The surface this binder covers on its target, a DUF4248 domain-containing protein from Bacteroidales, is made of short helical stretches and the loops beside them. One side offers a serine, several threonines and a tyrosine, while the other presents a leucine and a glycine next to an arginine and an asparagine. The binder is a 72-residue minibinder. Every structure and binding outcome described here comes from computation rather than measurement.

Target sequence: MRNKQERTVIHVEISGLHFYFGSLTAVYTKFTPEQLGVALGTLRNYRVTSDKPYQNSKCIIRKGILVTVQKSVI

Starting binder sequence: SEEEKERIAREIVRVLMEEGVEKAREVVKRLREEYGIDRLRDVADDLEEFAEIIKNHGPEAAVKIMLNLLMN

Co-folded model of the target and the binder:
Amino acid sequence: MRNKQERTVIHVEISGLHFYFGSLTAVYTKFTPEQLGVALGTLRNYRVTSDKPYQNSKCIIRKGILVTVQKSVI
Amino acid sequence: SEEEKERIAREIVRVLMEEGVEKAREVVKRLREEYGIDRLRDVADDLEEFAEIIKNHGPEAAVKIMLNLLMN
């Protein structure tokens, strides 16, 4: 079942640079596990939330809410 | 087991390309039940995203990302 109750944004901070993605899966279209120091399944198990970023020696990965001018569907 | 998961990922990607998301969903459900791989629930949840990855980045990128998910 597809249910988009809120829009998430994934923020990757790496080497002083900042990248934004629509999902954890999308992160791996640009970065490899070796570049980030973490694999996709590991990030899913970690369960990144707005209060719980993932951080290692190579990067910081944060989850946020994308706010737009459009109303969310209830 | 890695070889098995790679074959599974390649089959799912092929079905996504050739038959679409809904057929791929049926295949993923069958494969999850047959092989007992719970991570395939996560694959099923993301099938439309994998279809977009195939379109924008190619099928090998989708296989690699899907295998990344299945192995961990």

The binder meets the target mainly through its third and fourth helices. On helix 3, R39 hydrogen bonds to target N45, D42 rests against target R44, and D46 forms both a hydrogen bond to target T25 and a salt bridge with target R44. Farther along, E49 reaches target S23 and T25, F50 touches target T25, and I53 and H57 lie against target T29. On helix 4, I65 covers target Y28 and T29, N68 hydrogen bonds to the backbone of target L40, and L69 sits against target L40 and R44. The binder's terminal N72 meets target A39 and G41. This sequence is the first working design, and each mutant is made from the current working design and compared with it.

E to A at position 49 yields a binder predicted to grip the target more firmly than the working design. The glutamate, on helix 3, hydrogen bonds to target S23 and leans on target T25, and alanine keeps only the T25 contact. Nearby contacts shift too: binder D46, E52 and I53 gain packing against target T25, T29 and Y28, respectively, while binder H57 and I65 lose theirs against target T29. A small, uncharged side chain may let the helix settle in a way that outweighs the lost hydrogen bond. This mutant becomes the working design.

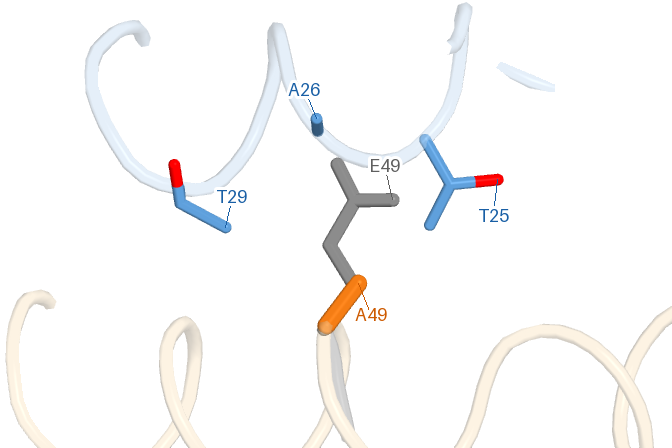
E to A at position 49 beside target T25, A26 and T29, with the old binder laid onto the new pose, the old side chain in gray, the new one in orange and target residues in blue. Only one of the repeated predictions is pictured each time, with dashes for its possible hydrogen bonds; the text counts only contacts that most of the models share.

The form with L to M at position 69 is predicted to grip the target far less tightly. The leucine, on helix 4, fits against target L40 and R44, whereas the methionine mutant cannot be placed reliably on the target. Both side chains are hydrophobic, so the difference may lie in leucine's compact, branched shape. The working design keeps L69.

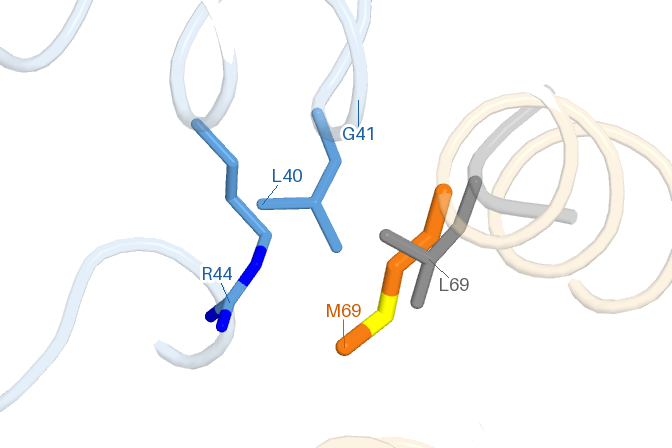
L to M at position 69, with target L40, G41 and R44.

For F to T at position 50, the computed effect on binding is unfavorable. In the working design, this helix 3 phenylalanine only grazes target T25 and L40. Threonine makes no lasting contact with the target, although binder R39 picks up one with target R44. The shorter side chain probably cannot span the gap, and F50 stays.

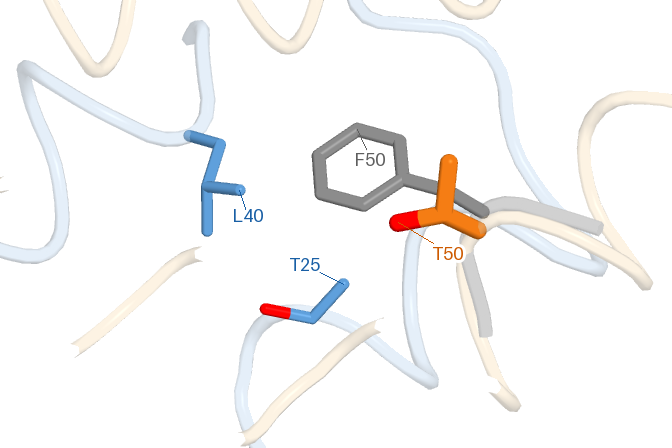
F to T at position 50, with target T25 and L40.

Here is the call for A to S at position 49 together with L to Y at position 69: predicted binding is sharply down. Binder A49 normally touches target T25, and binder L69 touches target L40 and R44, but the mutant has no dependable bound arrangement. A bulky tyrosine may crowd the leucine's site, though its effect cannot be separated from the serine's. Neither mutation is kept.

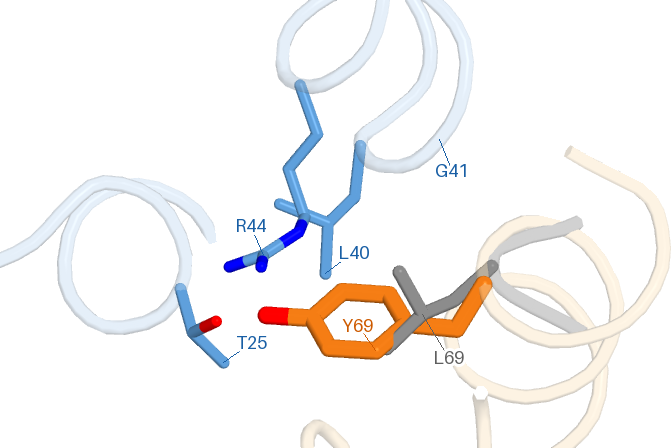
L to Y at position 69, laid onto the earlier design's pose, with target T25, L40, G41 and R44.

With H to M at position 57 and L to Y at position 69, the binder is expected to rank far below the working design. In that design, H57 on helix 3 hydrogen bonds to the backbone of target Y28 and T29 and rests on target T32. Methionine cannot reproduce those bonds, and tyrosine again replaces the leucine beside target L40 and R44. No convincing complex emerges, and either change could be responsible. Both are dropped.

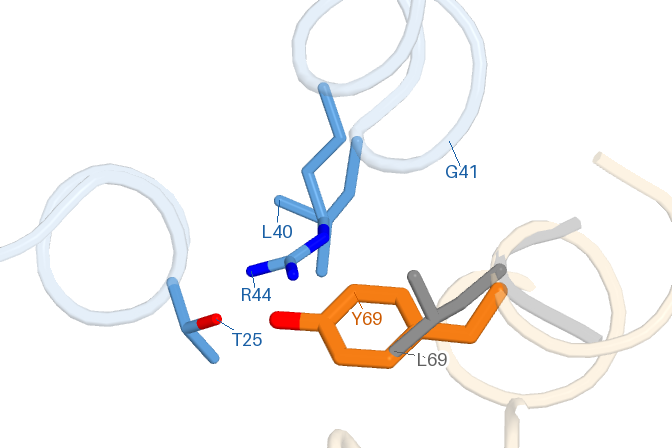
L to Y at position 69 near target T25, L40, G41 and R44, with the mutant overlaid on the earlier pose.

In terms of predicted binding, F to S at position 50 plus N to L at position 56 is a large step backward. Serine removes the ring that brushes target T25 and L40. Leucine removes the amide through which binder N56, also on helix 3, hydrogen bonds to the backbone of target T29. Either loss could explain why the mutant's placement is uncertain, and the working design is unchanged.

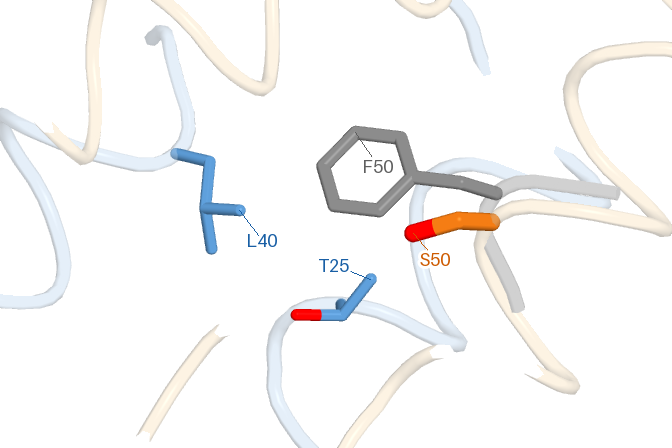
F to S at position 50, with target T25 and L40.

A to D at position 49 yields a binder modelled to grip the target less firmly. Alanine sits against target T25, while the aspartate mutant gives no trustworthy pose to inspect. Both acidic residues tried here fare worse than alanine, which suggests that this spot disfavors negative charge, extra bulk or both. A49 remains.

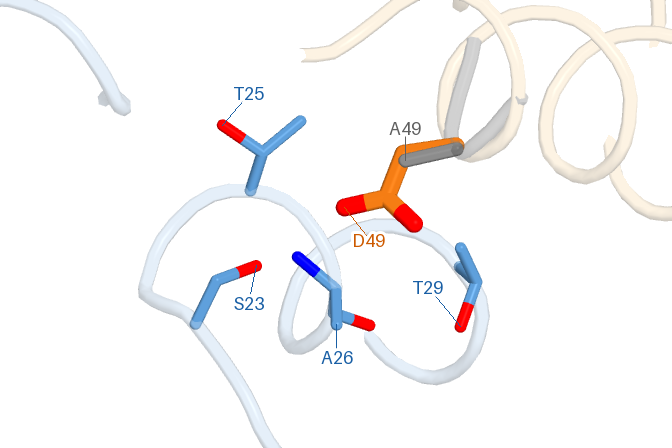
A to D at position 49, laid onto the earlier pose, with target S23, T25, A26 and T29.

The form with L to E at position 69 and N to Q at position 72 is predicted to hold the target less tightly. Glutamate forms a salt bridge with target R44 and touches target G41, but gives up leucine's contact with target L40. At the binder's tail, glutamine still meets target G41 and N45, without the backbone hydrogen bond that asparagine makes to the latter. The new charge pair apparently does not repay these losses, though the share of each mutation is unknown. Neither is carried forward.

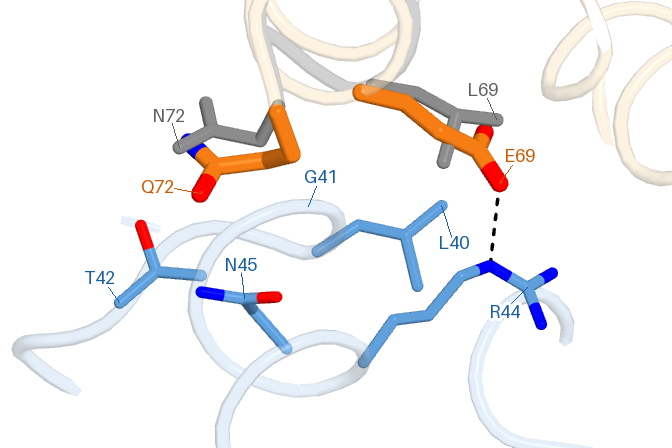
L to E at position 69 and N to Q at position 72, with target L40, G41, T42, R44 and N45.

For D to S at position 46, the computed effect on binding is strongly unfavorable. The aspartate, on helix 3, nestles against target T25 and hydrogen bonds to it, whereas the serine mutant has no well-defined position on the target. Serine can also form hydrogen bonds, but it is shorter and neutral, so the site seems to ask for more than polarity alone. D46 stays.

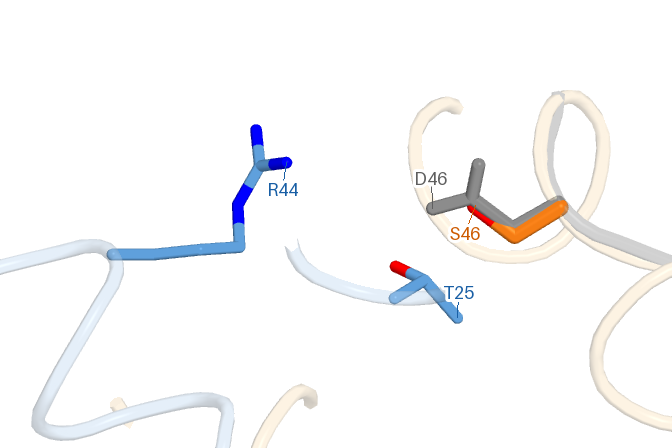
D to S at position 46, laid onto the earlier pose, with target T25 and R44.

Here is the call for I to L at position 53 with A to V at position 62: modelled binding is far down. Binder I53 lies against target Y28 and T29, while A62, on helix 4, has no consistent contact with the target. The mutant gives no reliable complex. Moving the branch point at 53 could spoil the fit, or added bulk at 62 could disturb the binder's own packing. Both mutations are set aside.

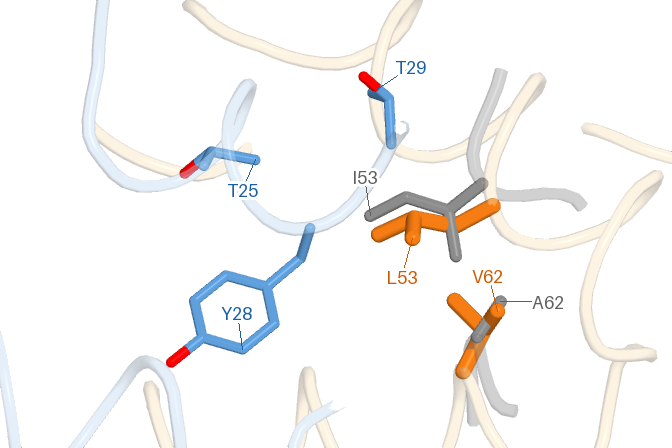
I to L at position 53 and A to V at position 62, with target T25, Y28 and T29.

With F to H at position 50 and H to Q at position 57, the binder is predicted to rank well below the working design. Histidine puts a smaller, more polar ring near target T25 and L40. Glutamine at 57 can form hydrogen bonds, but may miss the geometry that lets histidine reach the backbone of target Y28 and T29. With two changes and no clear pose, these remain possibilities, and neither mutation is kept.

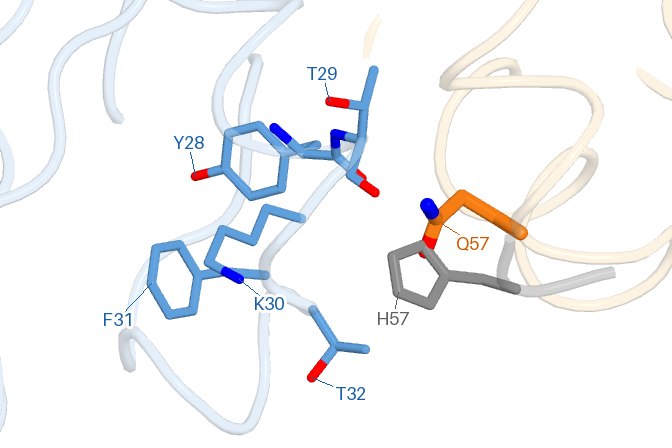
H to Q at position 57, laid onto the earlier pose, with target Y28, T29, K30, F31 and T32.

In terms of predicted binding, H to Y at position 57 is a major step backward. Histidine bonds to the backbone of target Y28 and T29 and touches target T32, but the tyrosine mutant cannot be positioned with confidence. Because this mutation comes alone, it points to position 57 itself, where a longer ring with its polar group at the tip probably cannot make the same bonds. H57 is retained.

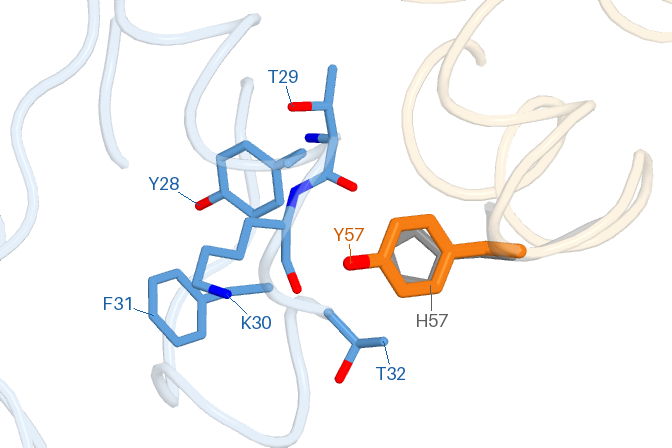
H to Y at position 57, laid onto the earlier pose, with target Y28, T29, K30, F31 and T32.

I to F at position 65 yields a binder expected to grip the target much less firmly. The isoleucine, on helix 4, fits a hydrophobic patch formed by target Y28, P33 and L40. With phenylalanine, no credible bound structure appears. The patch may already be well filled, leaving no room for a rigid ring, and I65 stays.

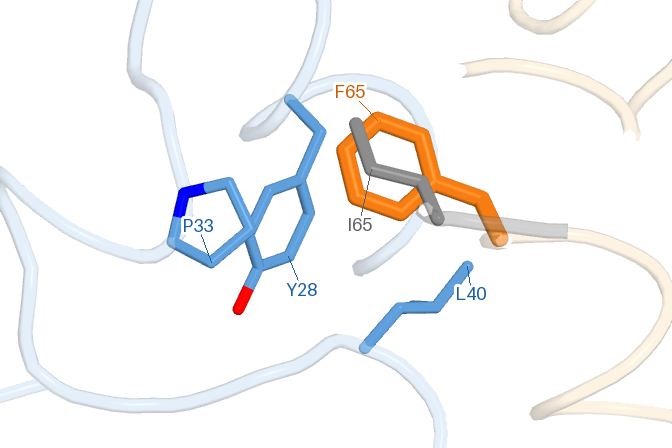
I to F at position 65, with target Y28, P33 and L40.

The form with F to W at position 50 and N to D at position 68 is predicted to grip the target far more tightly. Where phenylalanine only skims target T25 and L40, the larger tryptophan packs against both. On helix 4, aspartate preserves asparagine's contact with target A39 and its hydrogen bond to the backbone of target G41. Binder D46 also gains a hydrogen bond to target S23. Fuller packing at 50 is a plausible cause, and a charged acceptor at 68 could strengthen the backbone bond, but neither mutation is tested alone. Both enter the working design.

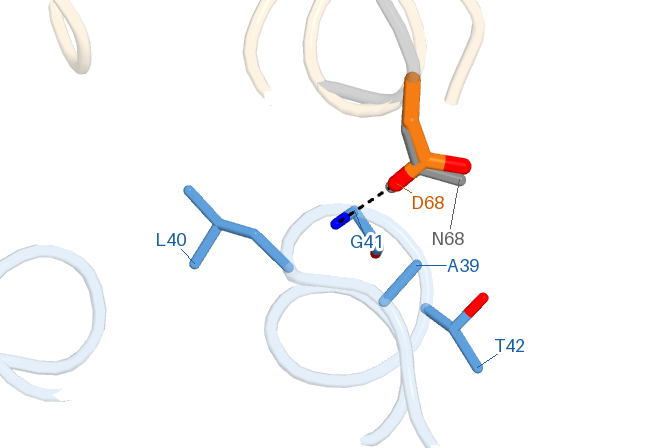
N to D at position 68, with target A39, L40, G41 and T42.

For D to T at position 46 combined with N to Q at position 72, the computed effect on binding is strongly unfavorable. Binder D46 now hydrogen bonds to target S23 and T25, while binder N72 touches target G41 and bonds to target N45. The mutant's contacts cannot be reliably assigned. One threonine hydroxyl is probably a poor substitute for two carboxylate oxygens, though the longer amide at 72 may contribute. Neither change is adopted.

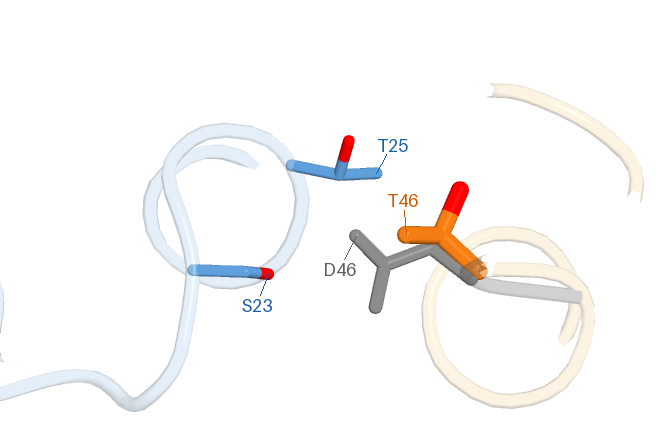
D to T at position 46, laid onto the earlier pose, with target S23 and T25.

In terms of predicted binding, D to L at position 46 is a large step backward from the working design. Leucine branches much as aspartate does, but its side chain cannot hydrogen bond to target S23 or T25, and the mutant finds no settled placement. Together with the serine and threonine mutants, this suggests that the site depends on the carboxylate. D46 is kept.

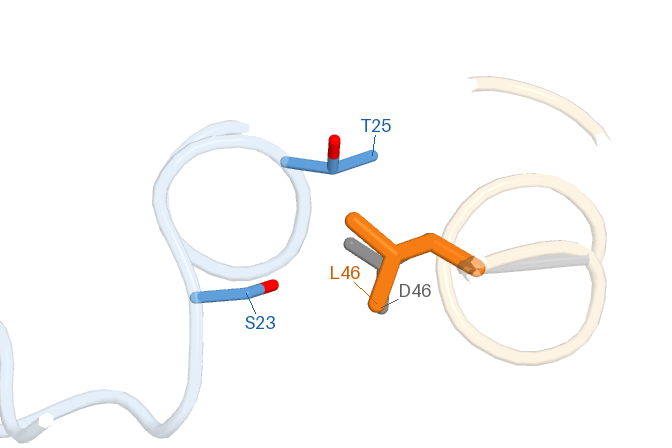
D to L at position 46, laid onto the earlier pose, with target S23 and T25.

The best design overall carries E to A at position 49, F to W at position 50 and N to D at position 68. It is predicted to bind far better than the starting design, and its interface is modelled with confidence.

Final binder sequence: SEEEKERIAREIVRVLMEEGVEKAREVVKRLREEYGIDRLRDVADDLEAWAEIIKNHGPEAAVKIMLDLLMN

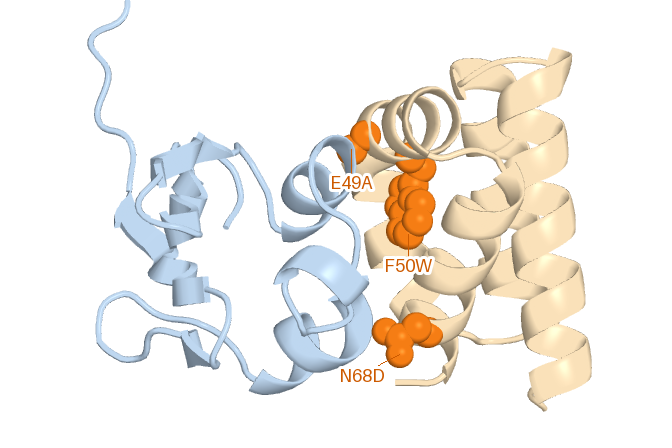
The whole final complex, with the target in pale blue, the binder in pale orange and the side chains that differ from the start as orange spheres.

Against this target, the predictions favor a closely fitted hydrophobic center bordered by hydrogen bonds. Binder W50, I65 and L69 all meet target L40, with a large aromatic preferred at 50 and branched aliphatic side chains at 65 and 69, while binder I53 covers target Y28 and T29. Around that center, the favored binder has aspartate at 46 for the hydroxyls of target S23 and T25, a small neutral residue at 49, and histidine at 57 for the backbone of target Y28 and T29. Binder N56 and D68 add hydrogen bonds to the target backbone, and binder R39, D42 and N72 engage the edge formed by target R44 and N45. The support for binder W50, I53, N56, D68 and N72 comes only from paired mutations, and positions 39 and 42 are untested.

The predictions disfavor removing the carboxylate at 46, placing an acid at 49, shrinking the side chain at 50, and introducing a larger aromatic side chain at 57 or 65. They also argue for keeping leucine at 69, where even methionine, similar in size and just as nonpolar, fares far worse.